# Designing a minibinder against RibD

The target is the bacterial riboflavin biosynthesis protein RibD, or possibly one domain of it. The site examined here is a surface formed by helices and their neighbouring loops.

Target sequence: MKRPSWDEYFLKLAMLASERATCPRMHCGCVLVKDRFVLATGYNGSLPGMPHCEEAGCLVVDGHCVRTNHAEINALCQASRHGANLDGATAYVTNMPCTACAKALIAAGVRRTVIFSDYHDTLAEQFFQGSGVALCRMPMPECTIHYDLAGFSSARPAHGHGCGCGGGNGNGPASQT

Starting minibinder, 63 residues: SPPRYYGFTQEEMIEMGRELYRRNAGDRRLQAFIAVLIEIVEEGNPALYESIARFFAALRARN

The predicted pose of the binder on its target:
């Protein structure tokens, strides 16, 4: 069995959080972590529809910022409401933060942001570079989760990119009910 | 009438944010975070307003 690294583990948690997203077009998740403790989770909320784009890269297929704006702000606000100290935290985000979310992460004291490698936004990258906040990229995980639960027909797959169940410290399925 | 997010209009959110900014002068990190949230509200992207309004209301109530 192969245990995921901590970065793989927490980025997968962000993917799981994104499943709670209410947007029919885009699912974004964010997990804020410090010292391996999860301080907050967030996902993008319900959206009114296609936003008007003011930024480069916002095309007819939905604004670039809409895909990435919500989960990070929701997680940051949740952590701050509970008095969590975000200085030195790592943000795990399923998508590249838009410029607004990048600014918010930096202002909150996040030291490092981890995203999937498939995303590009040169302006957000410039904000991270200029602030000294690390931007780390990871490949999209390849995993399939199967639950063999007697009397239970199936478990919902975790994002459709193969993920082995039973890797490392994890107990089996999270829910039988 | 203008739309409301957690009971607040955009203009009310900006006013709340600026008051919270002033009230937290002794906490530089929180001030910086509040300032960025105000900027987000001013830019007119309503997708984030509900979360920001809830945060501003909660932060105001903690004092």
């Amino acid at each position: 069995m192969k245990r995921p690294s901590w970065d793989e583990y927490f980025l997968k948690l962000a993917m799981l959080a994104s499943e709670r997203a209410t947007c029919p077009r885009m699912h974004c998740g964010c997990v804020l972590v410090k010292d391996r403790f999860v301080l907050a989770t967030g996902y993008n909320g319900s959206l009114p529809g296609m936003p008007h784009c003011e930024e480069a890269g916002c095309l007819v297929v939905d604004g670039h910022c809409v895909r990435t704006n919500h989960a990070e702000i929701n997680a940051l606000c949740q952590a701050s409401r509970h008095g969590a100290n975000l200085d030195g935290a790592t943000a795990y985000v399923t998508n590249m933060p838009c410029t607004a979310c990048a600014k918010a992460l930096i202002a909150a004291g996040v030291r490092r942001t981890v995203i999937f490698s498939d995303y590009h936004d040169t302006l957000a990258e410039q904000f991270f570079q200029g602030s000294g906040v690390a931007l780390c990229r990871m490949p999209m995980p390849e995993c399939t989760i199967h639950y063999d639960l007697a009397g239970f027909s199936s478990a919902r797959p975790a994002h459709g990119h193969g993920c082995g169940c039973g890797g490392g410290n994890g107990n089996g399925p999270a829910s039988q009910t | 009438s203008p739309p409301r997010y957690y009971g607040f209009t955009q203009e009310e959110m900006i006013e709340m944010g600026r008051e919270l900014y002033r009230r937290n002068a002794g906490d530089r990190r929180l001030q910086a975070f509040i300032a960025v949230l105000i900027e987000i509200v001013e830019e007119g992207n309503p997708a984030l307003y509900e979360s920001i309004a809830r945060f501003f209301a909660a932060l105001r109530a903690r004092n």

All structures and effects on binding described here are computed predictions, not laboratory measurements. Each step makes substitutions in the current lead, the best design so far, and is compared with it.

## Step 1

Q: What does E39Q do in the binder's second helix?

A: It is predicted to weaken binding and is dropped. It removes a negative charge, but neither design can be placed reliably on the target, so no contact explains the loss.

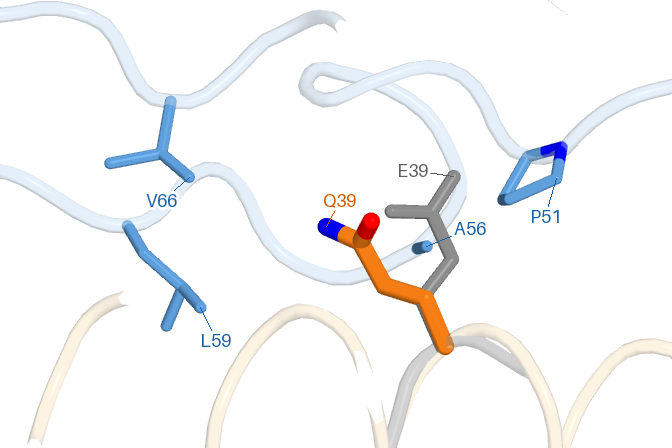
E39Q, with the old binder overlaid on the new pose, shows the old side chain in gray, the new in orange, and target Pro51, Leu59 and Val66 in blue. These views use one predicted model apiece and draw its polar contacts as dashes; the text follows the consensus of the predictions, so the two can differ.

## Step 2

Q: How does R29K+L48K+R54K, placing lysines in the second and third helices, fare?

A: Predicted binding weakens, so the starting design stays. Binder position 48 trades a hydrophobic side chain for a charged one, but without a dependable pose the cause is unclear.

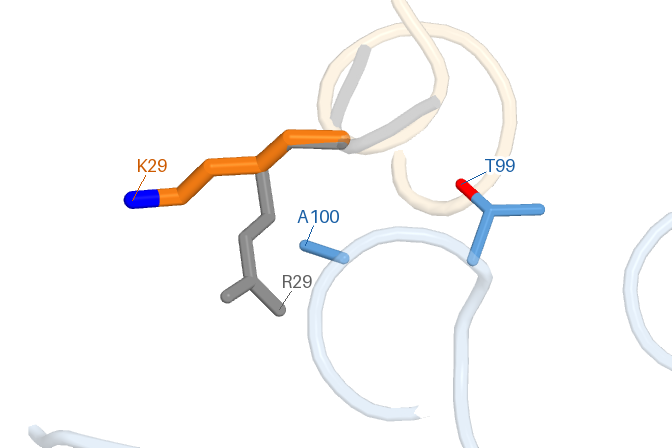
R29K appears with target Thr99 and Ala100, the old binder overlaid on the new pose.

## Step 3

Q: What follows from R29F+V36M+E39Q, all in the second helix?

A: The set is predicted to weaken binding and is discarded. The binder's placement remains uncertain, leaving no contacts to interpret.

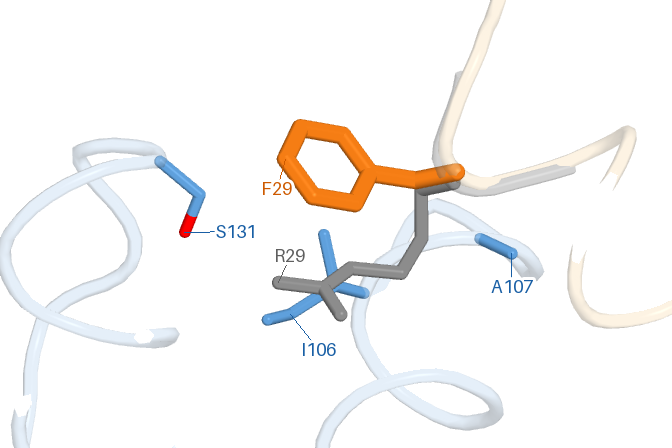
R29F appears with target Ile106, Ala107 and Ser131, the old binder overlaid on the new pose.

## Step 4

Q: What happens when A32Y+V36I enlarges two second-helix side chains?

A: Binding is expected to weaken, and the current lead stands. The added bulk does not settle the binder into a trustworthy pose.

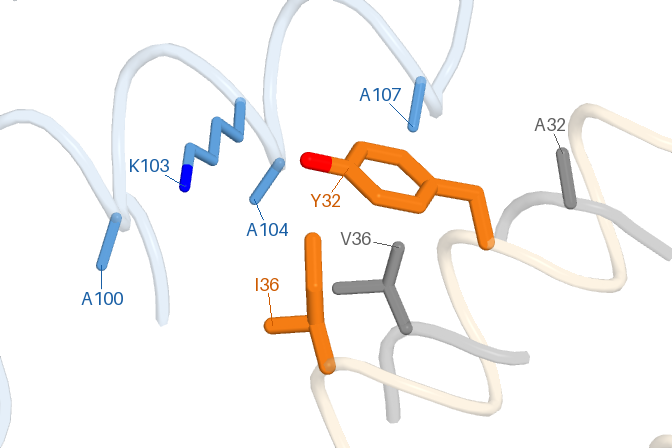
A32Y+V36I is shown with target Ala100, Lys103, Ala104 and Ala107.

## Step 5

Q: How does A32I+I52W, spanning the second and third helices, compare?

A: It is predicted to weaken binding and is not kept. Both hydrophobic side chains grow, but the complex is too uncertain to suggest a reason.

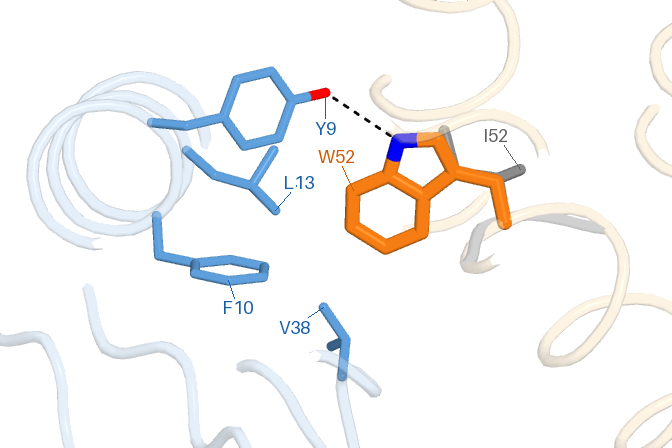
I52W appears with target Tyr9, Phe10, Leu13 and Val38, the old binder overlaid on the new pose.

## Step 6

Q: What does L48M do in the third helix?

A: It is predicted to strengthen binding greatly and gives the new lead. The binder now has a well-defined pose, with its Met48 resting against target His70, Ile73 and Ala100. Methionine is longer and more flexible than branched leucine, which probably lets it fit this largely nonpolar patch.

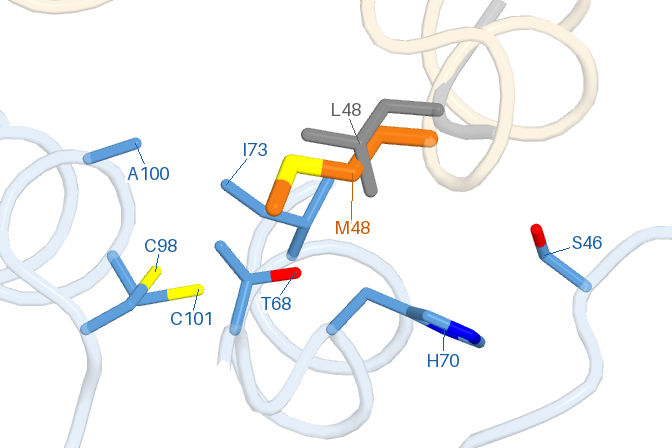
L48M is shown with target His70, Ile73, Cys98, Ala100 and Cys101.

## Step 7

Q: What comes of P46E+A47G+R54A in the same helix?

A: Together they are predicted to strengthen binding, and all are carried forward. Binder Ala47 only grazes target His70, whereas Gly47 makes backbone-to-backbone hydrogen bonds with target Val66 and Asn69. Losing the methyl group may let the main chains approach.

Binder Glu46 brushes target Val66, where Pro46 has no lasting contact, and position 54 stays in light contact with target Arg81. No single substitution can take the credit.

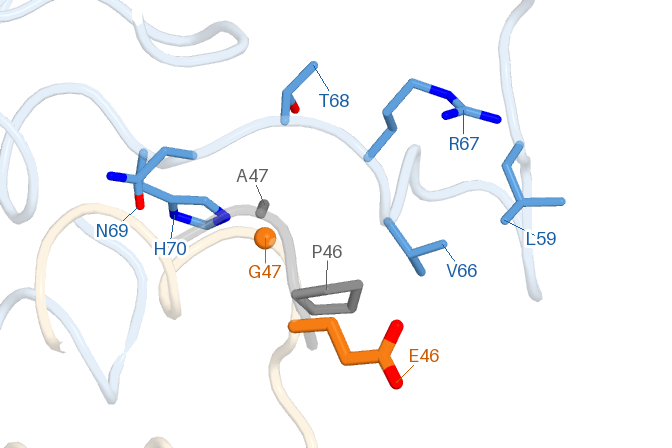
P46E+A47G is shown with target Val66, Asn69 and His70.

## Step 8

Q: What is the effect of replacing two phenylalanines through F33M+F55H?

A: Modelled binding weakens sharply, and the pair is rejected. In the current lead, second-helix Phe33 lies against target Leu76, Ala107 and Ala108, while third-helix Phe55 covers target Cys77, Ser80 and Arg81. The variant has no reliable pose, suggesting that at least one of these nonpolar rings anchors the binder.

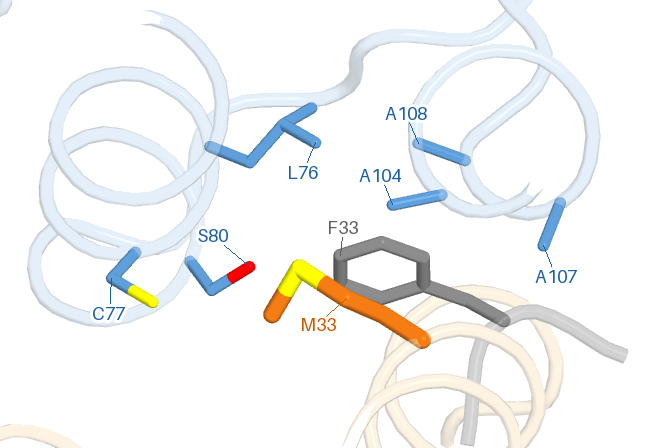
F33M is shown with target Leu76, Ala107 and Ala108.

## Step 9

Q: What does F55D do by itself?

A: It is predicted to weaken binding greatly, so binder Phe55 stays. The pose again becomes uncertain. Small, charged aspartate probably cannot replace the ring's broad contact with target Cys77, Ser80 and Arg81, even with that arginine's positive charge nearby.

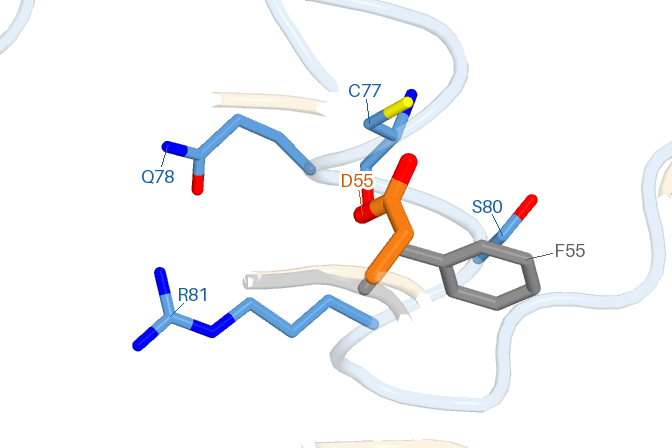
F55D, overlaid on the earlier design's pose, appears with target Cys77, Ser80 and Arg81.

## Step 10

Q: How does L37F+A54P, in the second and third helices, turn out?

A: Predicted binding is much weaker, and neither is kept. Binder Phe37 and Pro54 turn light contacts with target Cys77 and Arg81, respectively, into closer packing. However, binder Arg29 loses its packing against target Ala108, as does binder Val36 against target Ala107. The larger ring may displace the second helix, or proline may distort the third.

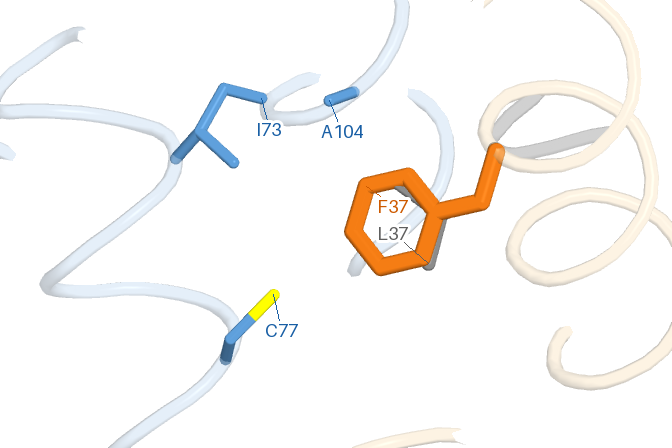
L37F is shown with target Ile73, Cys77 and Ala104.

## Step 11

Q: What do the loop substitutions N45H+N63Q do?

A: They are predicted to strengthen binding, and both enter the current lead. Binder His45 just reaches target Ala100, where Asn45 has no persistent contact. Position 63 makes no lasting target contact either way, so the contacts explain little of the gain.

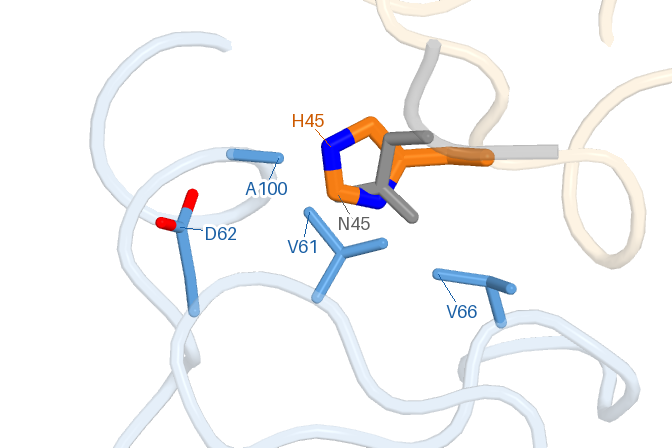
N45H is shown with target Val61, Asp62, Val66 and Ala100.

## Step 12

Q: What results from R29Q+A32Y+I40L along the second helix?

A: A large weakening of binding is predicted, and the set is dropped. Binder Arg29 forms a salt bridge with target Asp87; Gln29 instead hydrogen-bonds to the backbone of target Ala107, still lying against Ala108 and Gly109. Binder Tyr32 meets target Ala107 more fully than alanine does, and position 40 stays against target Ala100. The lost charge pair is a plausible cause, though it is not isolated.

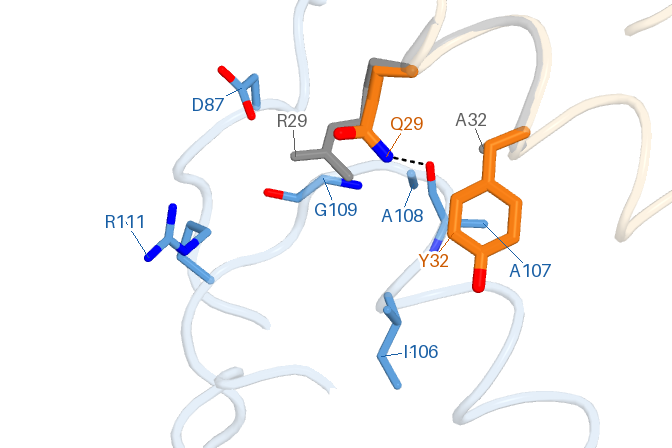
R29Q+A32Y is shown with target Asp87, Ala107, Ala108 and Gly109.

## Step 13

Q: How does the design respond to F33D+I40M+A58Y?

A: Binding is predicted to weaken severely, leaving the current lead in place. No dependable pose remains. Beforehand, binder Ile40 rests on target Ala100, and third-helix Ala58 skims target Arg81. Putting a charge where binder Phe33 meets nonpolar target Leu76, Ala107 and Ala108 is likely costly, although the other substitutions may contribute.

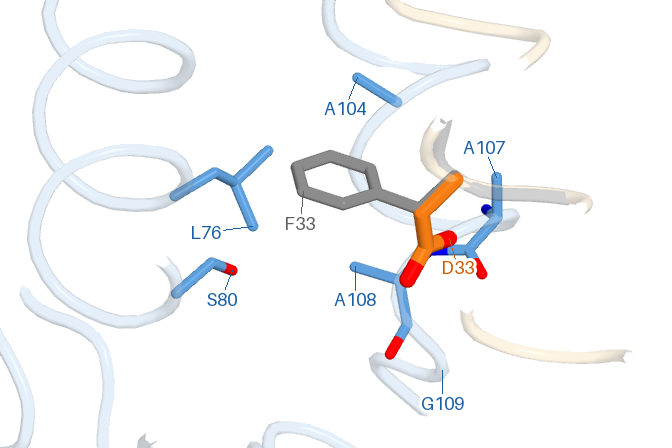
F33D, overlaid on the earlier design's pose, appears with target Leu76, Ala107 and Ala108.

## Step 14

Q: What does G47A+M48Y do near the start of the third helix?

A: The pair is predicted to weaken binding greatly and is set aside. Binder Ala47 makes only glancing contacts, without glycine's backbone hydrogen bond to target Val66. Binder Tyr48 keeps methionine's target partners His70 and Ile73, adds Asn69 and Cys101, and hydrogen-bonds to the Asn69 backbone. Elsewhere, binder Tyr6 loses its hydrogen bond to target Arg81. The extra bulk may shift the whole binder, outweighing the local gains.

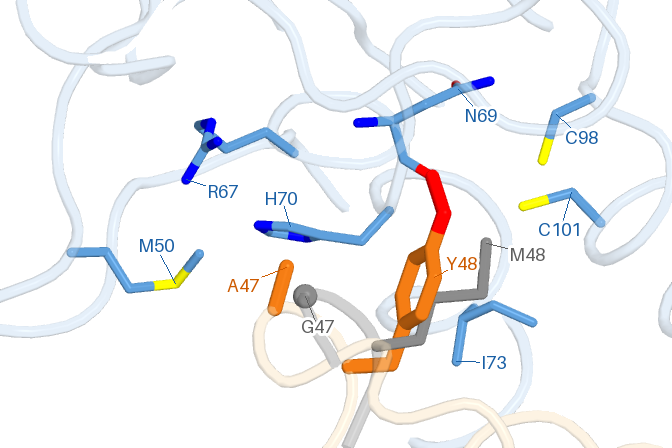
G47A+M48Y is shown with target Asn69, His70, Ile73 and Cys101.

## Step 15

Q: What about E43D in the second helix?

A: Predicted binding is essentially unchanged, and the current lead is retained. Neither acidic side chain holds a steady target contact, which probably explains why length matters little here.

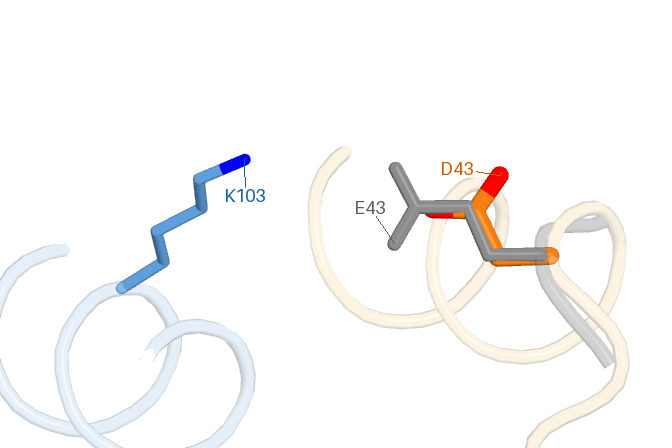
E43D is shown with target Lys103.

## Step 16

Q: What happens when S51A removes a hydroxyl group from the third helix?

A: Binding is expected to stay about the same, and binder Ser51 remains. Alanine keeps the packing against target Cys77 but loses the hydrogen bond to target Asn74. That bond may do little more than repay the cost of taking the hydroxyl out of water.

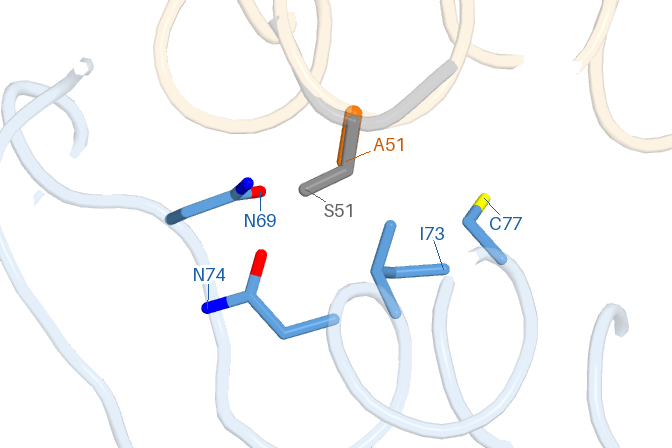
S51A is shown with target Asn74 and Cys77.

## Step 17

Q: How does P2D+Y5F+E46P, in the opening loop and third helix, fare?

A: It is predicted to weaken binding and is not adopted. Binder position 2 still lacks a steady contact, Phe5 lies against target Leu47 as tyrosine does, and Pro46 brushes Leu47 but no longer Val66. Binder Leu37 gains packing with target Cys77, and binder Gly47 a backbone hydrogen bond to target Asn69, so the contacts do not readily explain the decline.

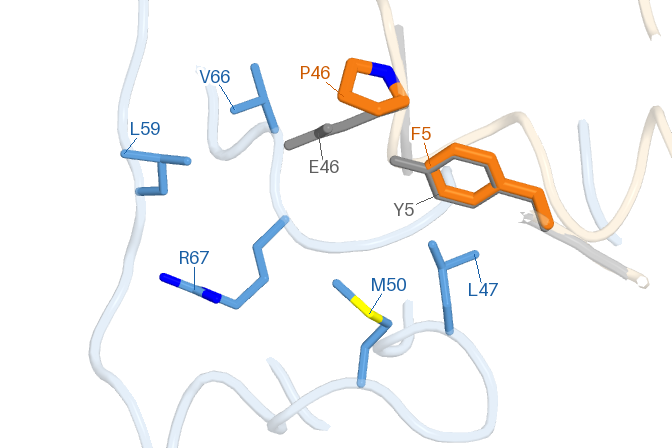
Y5F+E46P is shown with target Leu47, Met50 and Val66.

## Step 18

Q: What does E46K+E50Q+S51A do in the third helix?

A: Computed binding weakens, and the current lead holds. Binder Lys46 grazes target Leu47 and Val66 just as glutamate does. Binder Gln50 exchanges glutamate's packing against target Leu47 for faint contacts with Leu47, Pro48, Asn69 and Thr177. Binder Ala51 sits against target Asn74 and Cys77 without serine's hydrogen bond. Since S51A alone is neutral, looser packing at position 50 or the more positive charge seems the likelier cause.

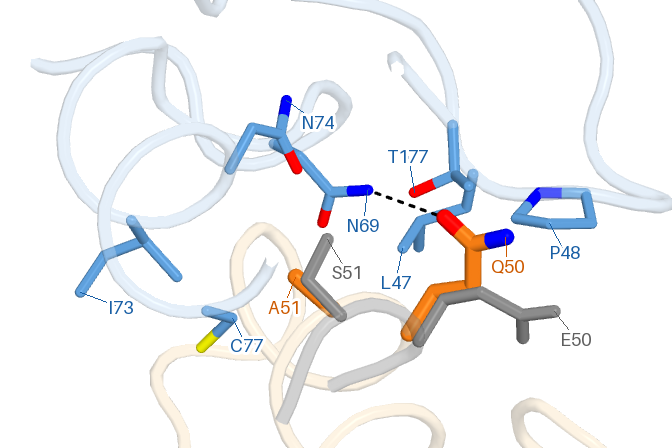
E50Q+S51A is shown with target Leu47, Asn69, Asn74 and Cys77.

## What this target wants

The best design comes from step 11 and carries N45H+P46E+A47G+L48M+R54A+N63Q. It has a confidently modelled interface and is predicted to bind far more strongly than the start.

Final sequence: SPPRYYGFTQEEMIEMGRELYRRNAGDRRLQAFIAVLIEIVEEGHEGMYESIAAFFAALRARQ

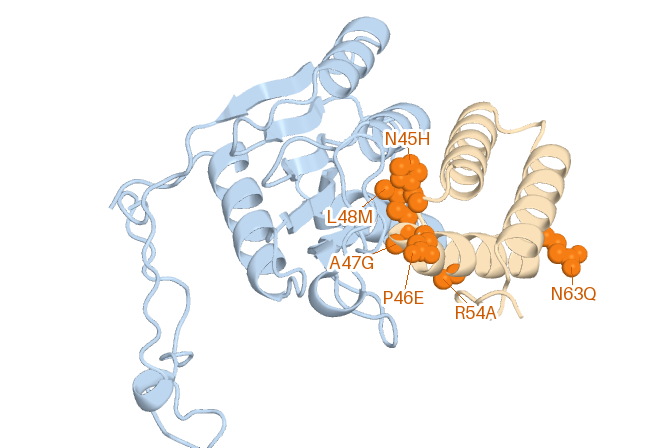
The whole final complex shows the target in pale blue, the binder in pale orange, and side chains differing from the start as orange spheres.

The predictions favor a hydrophobic centre on the binder: flexible Met48 against target His70 and Ile73, aromatic Phe55 against target Cys77 and Ser80, and Phe33 against target Leu76, Ala107 and Ala108. Single substitutions support positions 48 and 55, while the evidence for 33 comes from combinations. Binder Val36, Ile40 and Ala54 extend the nonpolar packing, and Tyr5 and Glu50 cover target Leu47.

Around this centre, the favored design keeps glycine at position 47, hydrogen-bonded to the backbone of target Val66. Binder Arg29 and Glu39 offer opposite charges to target Asp87 and Lys103, respectively, and binder Tyr6 hydrogen-bonds to target Arg81. Aspartate at binder position 43 and alanine at 51 are each tolerated.

The predictions argue against aspartate at binder position 55. Less directly, from combined substitutions, they also discourage charge at 33, losing arginine at 29, extra bulk at 37, 47 or 48, and proline at 54.